The target is a Type II toxin-antitoxin system PemK/MazF family toxin from Eubacteriales.

Target sequence: MVGKVYLSVVEYYDSKTKTTRKKGRPVLVVAGPRNNDYTVLPISTIKRREHLDSDYDIPIETNIRAGLALSEECFIRTHKQTTVHMGALIKQKGDMKNDYPDLYLTALQKMEEFQRHIMDDAL

Starting nanobody: QVQLVESGGGSVQAGGSLRLSCAASGVTSRLIYTGWFRQAPGKQREFVAAILGLSGRTYYADSVKGRFTITRDNAKNTMYLQMDSLKPEDTAVYYCNAMVYAGRYYYPKYWGQGTQVTVSS

The two are predicted to dock like this:
């Protein structure tokens, strides 16, 4: 699980339809299991440029995107780690840790950098 | 200008050990990772081991876990790869590398020229 990209079930509120909906969203698994949960980094398209974090959103290059079966320009959001239940990880899309070590190590470094920033703020 | 120079390669019998060194100079940008790749004849360059620039945590390819140890001496700007329990399959040119933050969305990699490791059966 760790180091792999999975399609994960996520819920979101659709403000246009005013309903809660479900969709698959790619995630990079970075830790777990811990009590059947995994720590993940979201992989997302960022359509509104003001939402892009130039420090912590890591672009996925075109050749790597193709190898992970990702069809649109997308970013690893290394500052938005979250927890998912193992049952939400529905399909493996690729193995970033083994097949794309440069990207994987970059994501881990930026995630650690952000966590130190959190500690600096909290202290 | 970043320069990486490998040393310590050579020939050894299966089961033997070698220690590779990688001396770095000119690294002024913040380091993402430094590590080792290898390329056997007729094969693509493959990842071996890395040290994360911030934490110093290590990461190994599955094929070398438990046999290889990567370390870094920050005072000397030198990285080492201790290779134990060597197998003929480890025969390759070994390259050290470094990846740095050089700007927003600019993560250049730098490579050494390589050092040959030959493991005889």
């Amino acid at each position: 699980m760790v180091g792999k990209v999975y399609l994960s079930v996520v819920e979101y509120y659709d403000s246009k339809t005013k309903t809660t909906r479900k969709k698959g969203r790619p995630v990079l698994v970075v830790a777990g299991p811990r009590n059947n949960d995994y720590t993940v980094l979201p992989i997302s398209t960022i359509k509104r440029r003001e939402h892009l974090d130039s420090d912590y959103d890591i672009p996925i290059e075109t050749n790597i995107r193709a190898g992970l079966a990702l069809s649109e320009e997308c970013f690893i959001r290394t500052h938005k780690q979250t927890t998912v239940h193992m049952g939400a990880l529905i399909k493996q899309k690729g193995d970033m840790k083994n097949d794309y070590p440069d990207l994987y190590l970059t994501a881990l470094q930026k995630m650690e950098e952000f966590q130190r920033h959190i500690m600096d703020d909290a202290l | 200008q970043v320069q990486l120079v490998e040393s310590g390669g050579g020939s050894v019998q299966a089961g033997g050990s070698l220690r590779l060194s990688c001396a770095a100079s000119g690294v002024t940008s913040r380091l993402i990772y430094t590590g080792w790749f290898r390329q056997a004849p007729g094969k693509q360059r493959e990842f071996v081991a890395a040290i994360l620039g911030l934490s110093g945590r290590t990461y190994y390819a599955d094929s070398v876990k438990g046999r290889f140890t990567i370390t870094r001496d920050n005072a000397k700007n030198t990285m080492y790869l201790q290779m134990d329990s060597l197998k003929p399959e480890d025969t390759a040119v070994y390259y050290c590398n470094a990846m740095v933050y050089a700007g927003r969305y600019y993560y250049p990699k730098y490579w050494g020229q390589g050092t040959q490791v030959t493991v005889s059966s």

All structures and effects on binding here are a prediction model's judgments, not measurements.

The first variant changes the binder's Tyr105 to Phe (numbering is sequential along each chain). This CDR3 tyrosine lies against target Leu52, Ser54 and Pro59. The swap is predicted to bind better and becomes the working design. Phenylalanine keeps those neighbors and adds target Asp57. Binder Tyr101 gains hydrogen bonds to the target's Asp55 and Ser54 backbone, while binder Arg104 loses its bond to Ser54. Removing the hydroxyl probably lets the ring and its loop settle more snugly.

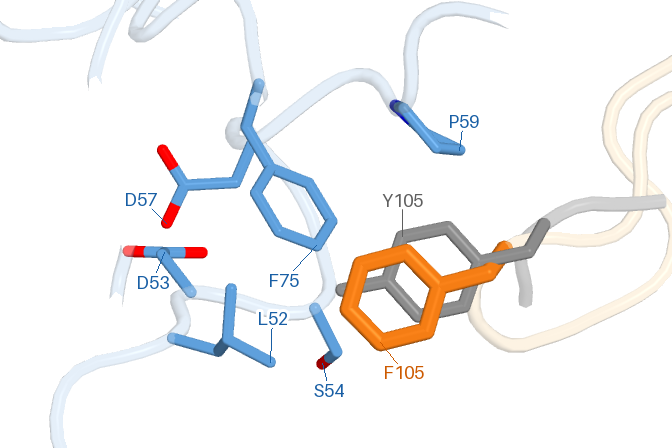
Tyr105 to Phe, with the old side chain gray, the new one orange, and target residues including Leu52, Ser54, Asp57 and Pro59 blue. Dashes in these pictures mark polar contacts in a single prediction; a bond that most other predictions lack is treated as absent in the text.

Next comes Ile32 to Thr in CDR1, where the isoleucine rests on Thr106 and Gln109 of a target helix. By the model, this variant is far less likely to bind. It cannot be placed reliably on the target, so there are no new contacts to read. A hydroxyl may be costly in a spot suited to nonpolar packing.

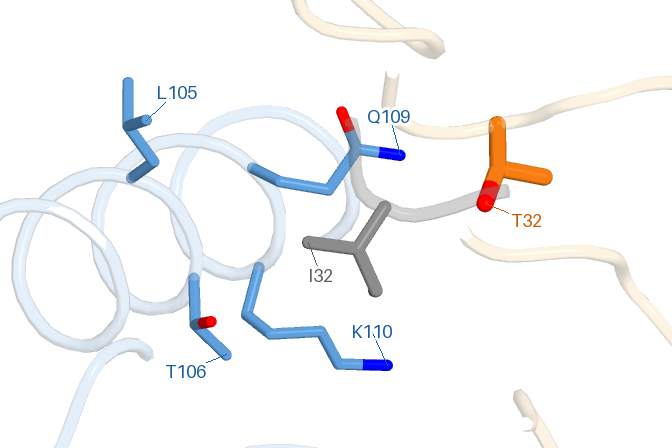
Ile32 to Thr, laid onto the earlier design's pose beside target Leu105, Thr106, Gln109 and Lys110.

In CDR2, Leu54 to Gly removes a side chain that lies across target Glu112, Glu113 and Arg116, while its backbone hydrogen-bonds to Gln109. The swap is computed to be unfavorable. The backbone bond survives but the packing disappears, suggesting that leucine usefully covers the carbon-rich stems of those charged residues.

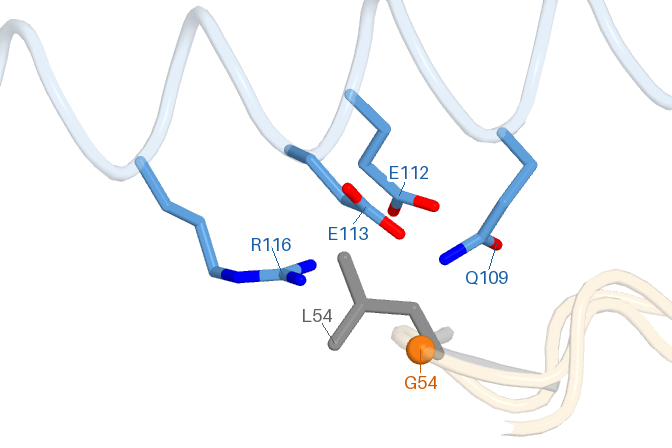
Leu54 to Gly, with target Gln109, Glu112, Glu113 and Arg116.

Leu31 to Tyr alters a CDR1 residue that meets the target through a backbone hydrogen bond to Gln109. This variant underperforms in silico. Tyrosine loses the bond and only grazes Gln109, and a new salt bridge from binder Arg57 to target Glu112 does not compensate. The ring seems to nudge the loop without adding any real packing.

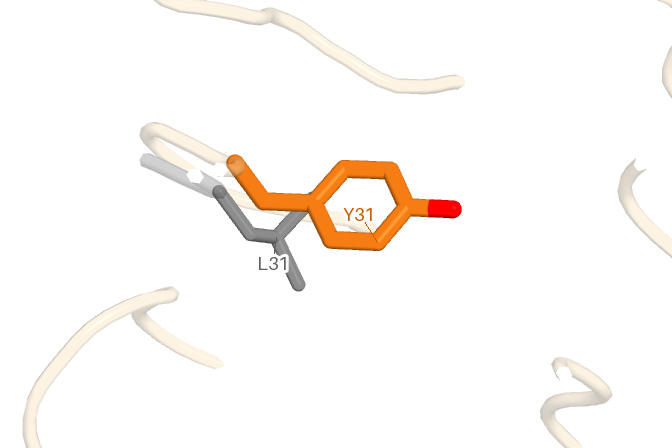
Leu31 to Tyr, with no target residue near enough to be drawn.

The binder's Arg104, in CDR3, leans on target Ser54. Swapping Arg104 to Lys leaves predicted binding about the same, and the working design keeps arginine. Lysine touches the same serine, so the guanidinium group apparently offers nothing special here.

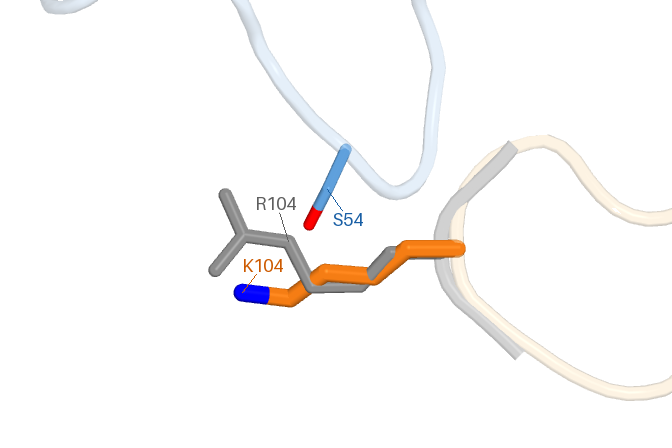
Arg104 to Lys, next to target Ser54.

Met99 to Tyr replaces a flexible CDR3 side chain that sits against target Asp102. The result is predicted to bind worse. Tyrosine contacts target Thr106 instead, and farther off, binder Tyr59 loses its packing and hydrogen bond with target Lys97. Making room for a rigid ring may shift how the nanobody sits on the helix.

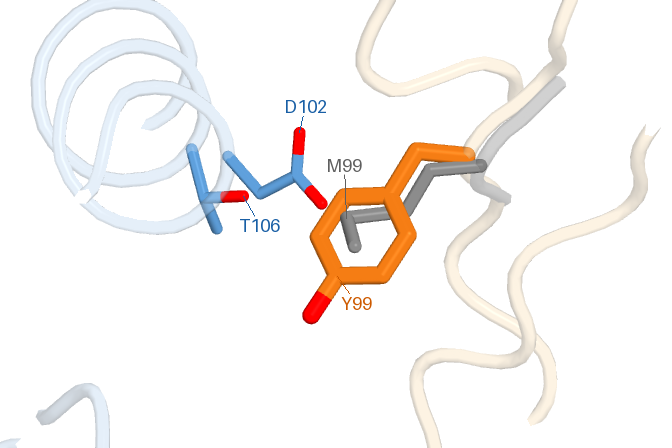
Met99 to Tyr, with target Asp102 and Thr106.

Back in CDR1, Tyr33 to Trp changes a ring that hydrogen-bonds to target Asp102 and presses against both it and Leu105. This variant outperforms the working design in silico and takes its place. Tryptophan preserves the packing and hydrogen-bonds to the target's Thr106 and Asp102 backbone. Meanwhile, binder Met99 moves from target Asp102 to Thr106, and the backbone of binder Gly53 bonds to target Gln109. The indole probably fits this helical turn well because it combines a broad face with a hydrogen-bond donor.

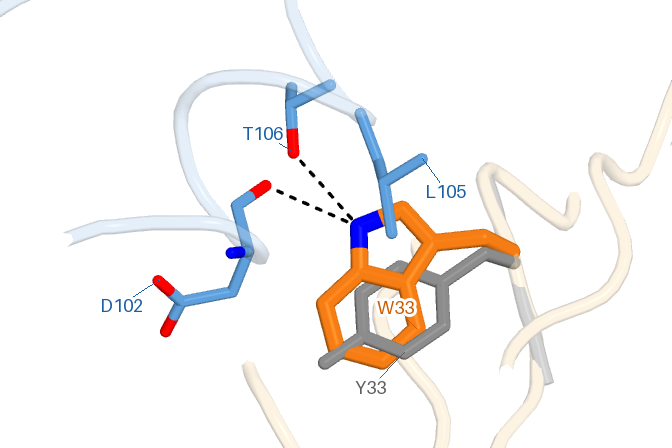
Tyr33 to Trp, with target Asp102, Leu105 and Thr106.

At the same position, Trp33 to Phe replaces the indole that now engages target Asp102, Leu105 and Thr106. The swap is computed to be strongly unfavorable, and no dependable pose emerges. Tyrosine and tryptophan can each donate a hydrogen bond and phenylalanine cannot, which suggests that aromatic packing alone is insufficient.

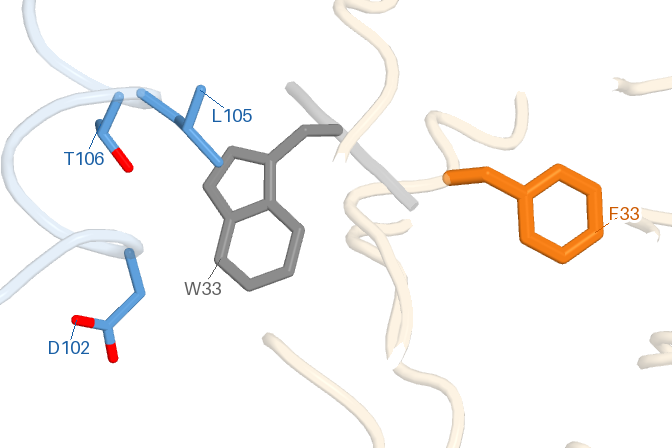
Trp33 to Phe, superimposed on the earlier design's pose near target Asp102, Leu105 and Thr106.

Met99 to Lys revisits the binder's methionine, currently resting on target Thr106. The model finds this variant more likely to bind, and it is carried forward. Lysine lies along target Asp102, forms a salt bridge with it, and hydrogen-bonds to Thr106. The likely advantage is a chain as slender and flexible as methionine that also brings a positive charge to the carboxylate.

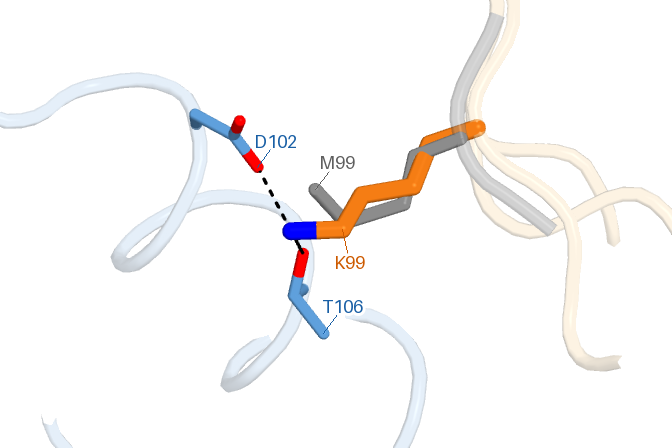
Met99 to Lys, with target Asp102 and Thr106.

With that lysine in place, Trp33 to Phe is tried again, removing the same indole from target Asp102, Leu105 and Thr106. Predicted binding is far worse, and the nanobody's placement is again uncertain. The added salt bridge apparently cannot stand in for what tryptophan supplies.

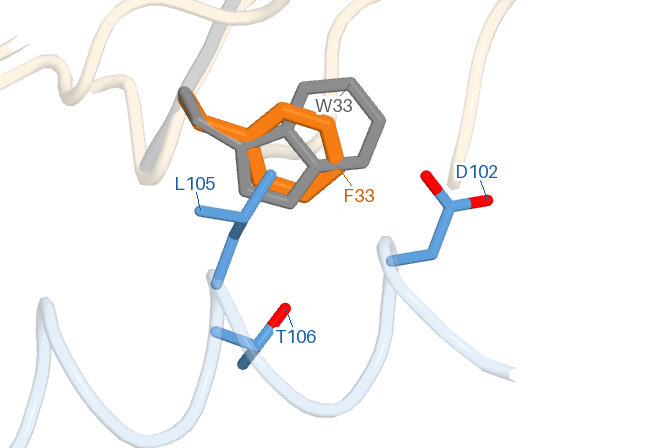
Trp33 to Phe, shown with target Asp102, Leu105 and Thr106.

Ala50 to Asn enlarges a CDR2 residue that only just reaches target Leu105. The variant underperforms by a wide margin in silico. Asparagine makes fuller contact with that leucine, but binder Tyr59 lets go of target Lys97, and binder Lys99 loses its bond to target Thr106. A polar amide crowded against a hydrophobic side chain is a plausible cause.

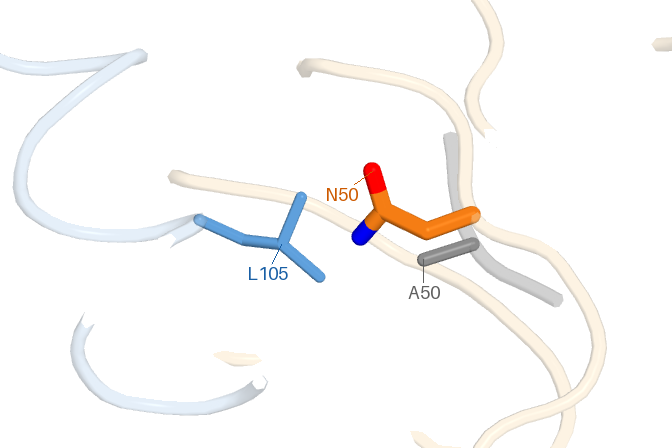
Ala50 to Asn, beside target Leu105.

The binder's Leu52 also rests on target Leu105, and Leu52 to Ile moves its branch point closer to the backbone. By the model, binding becomes much less likely. Isoleucine still touches target Leu105 and adds Gln109, while the bond from binder Lys99 to target Thr106 is lost. These modest changes do not explain so large a drop, though the branched shape may strain CDR2.

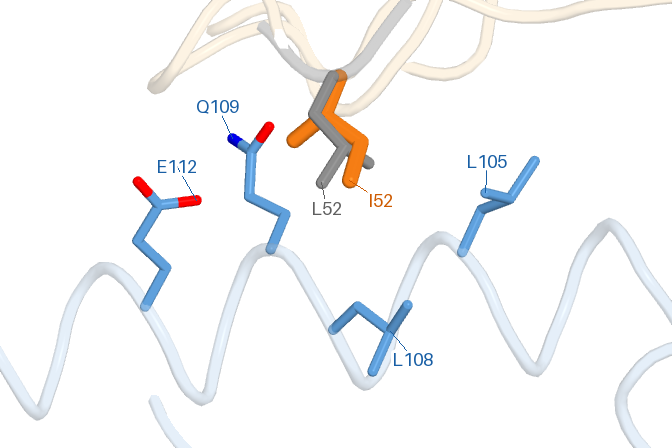
Leu52 to Ile, with target Leu105, Leu108, Gln109 and Glu112.

Arg104 to Met takes the charge off the CDR3 side chain lying against target Ser54. The swap is computed to be roughly neutral and is not kept. Methionine makes the same contact, as lysine did, so charge seems to matter little at this position.

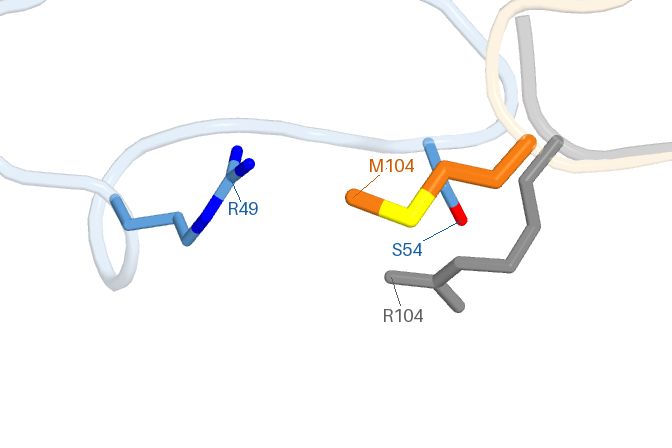
Arg104 to Met, with target Arg49 and Ser54.

Gly53 to Ser adds a side chain where the CDR2 backbone hydrogen-bonds to target Gln109. This variant is predicted to bind better and becomes the working design. Serine merely brushes Gln109, binder Tyr101 gains packing against target Asp55, and binder Lys99 loses its bond to target Thr106, which therefore looks dispensable. The contacts do not readily explain the gain; serine may steady a loop that glycine leaves flexible.

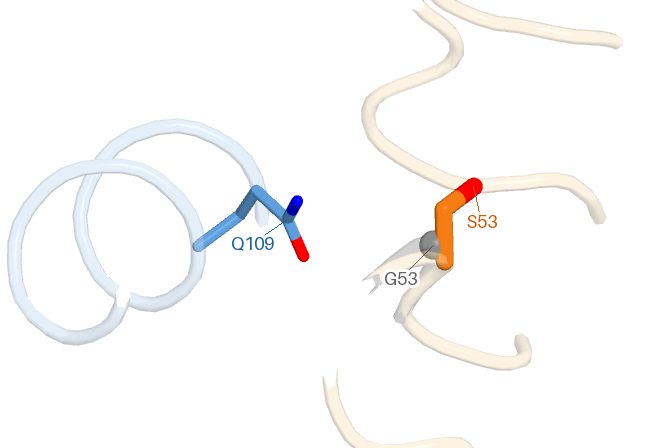
Gly53 to Ser, beside target Gln109.

Ile32 to Val trims the CDR1 side chain that sits on target Thr106 and Gln109. In silico it performs about as well as the working design, so isoleucine stays. Valine retains that packing, although binder Trp33 loses its bond to the backbone of target Asp102. Since valine and threonine are nearly the same shape, polarity is the likelier reason for threonine's poor showing.

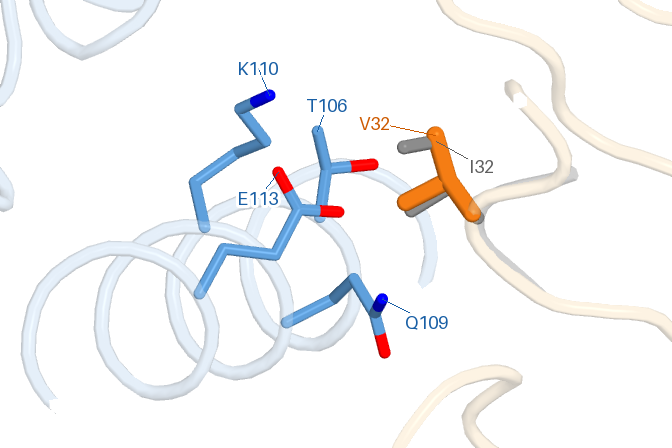
Ile32 to Val, with target Thr106, Gln109, Lys110 and Glu113.

The best design overall carries Tyr105 to Phe, Tyr33 to Trp, Met99 to Lys and Gly53 to Ser. It is predicted to bind far better than the starting nanobody, and its interface is modelled with confidence.

Final sequence: QVQLVESGGGSVQAGGSLRLSCAASGVTSRLIWTGWFRQAPGKQREFVAAILSLSGRTYYADSVKGRFTITRDNAKNTMYLQMDSLKPEDTAVYYCNAKVYAGRFYYPKYWGQGTQVTVSS

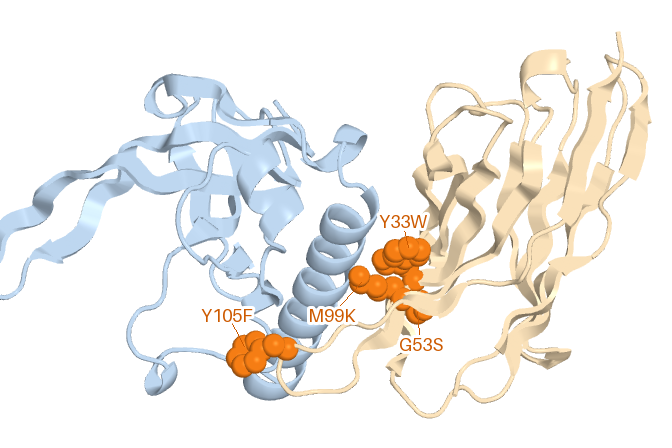
The whole final complex, with the target pale blue, the binder pale orange, and side chains that differ from the start as orange spheres.

The predictions favor a binder that covers the target helix from Pro101 to Arg116. At the center, they favor an aromatic hydrogen-bond donor at binder position 33, preferably tryptophan, and a lysine at 99 to pair with target Asp102. Around these, the binder does best with nonpolar side chains of particular shapes: isoleucine or valine at 32, a small alanine at 50, and leucines at 52 and 54, with serine preferred to glycine between them. Binder Arg30, Phe47, Tyr59, Tyr107 and Lys109 also contact this helical region, though none was varied.

On the neighboring target patch, from Leu52 to Pro59, the predictions favor phenylalanine over tyrosine at binder position 105, with binder Tyr101 supplying hydrogen bonds and position 104 accepting arginine, lysine or methionine. What they disfavor in the binder is a polar side chain at 32 or 50, a ring without a donor at 33, tyrosine at 31 or 99, isoleucine at 52, and loss of the side chain at 54.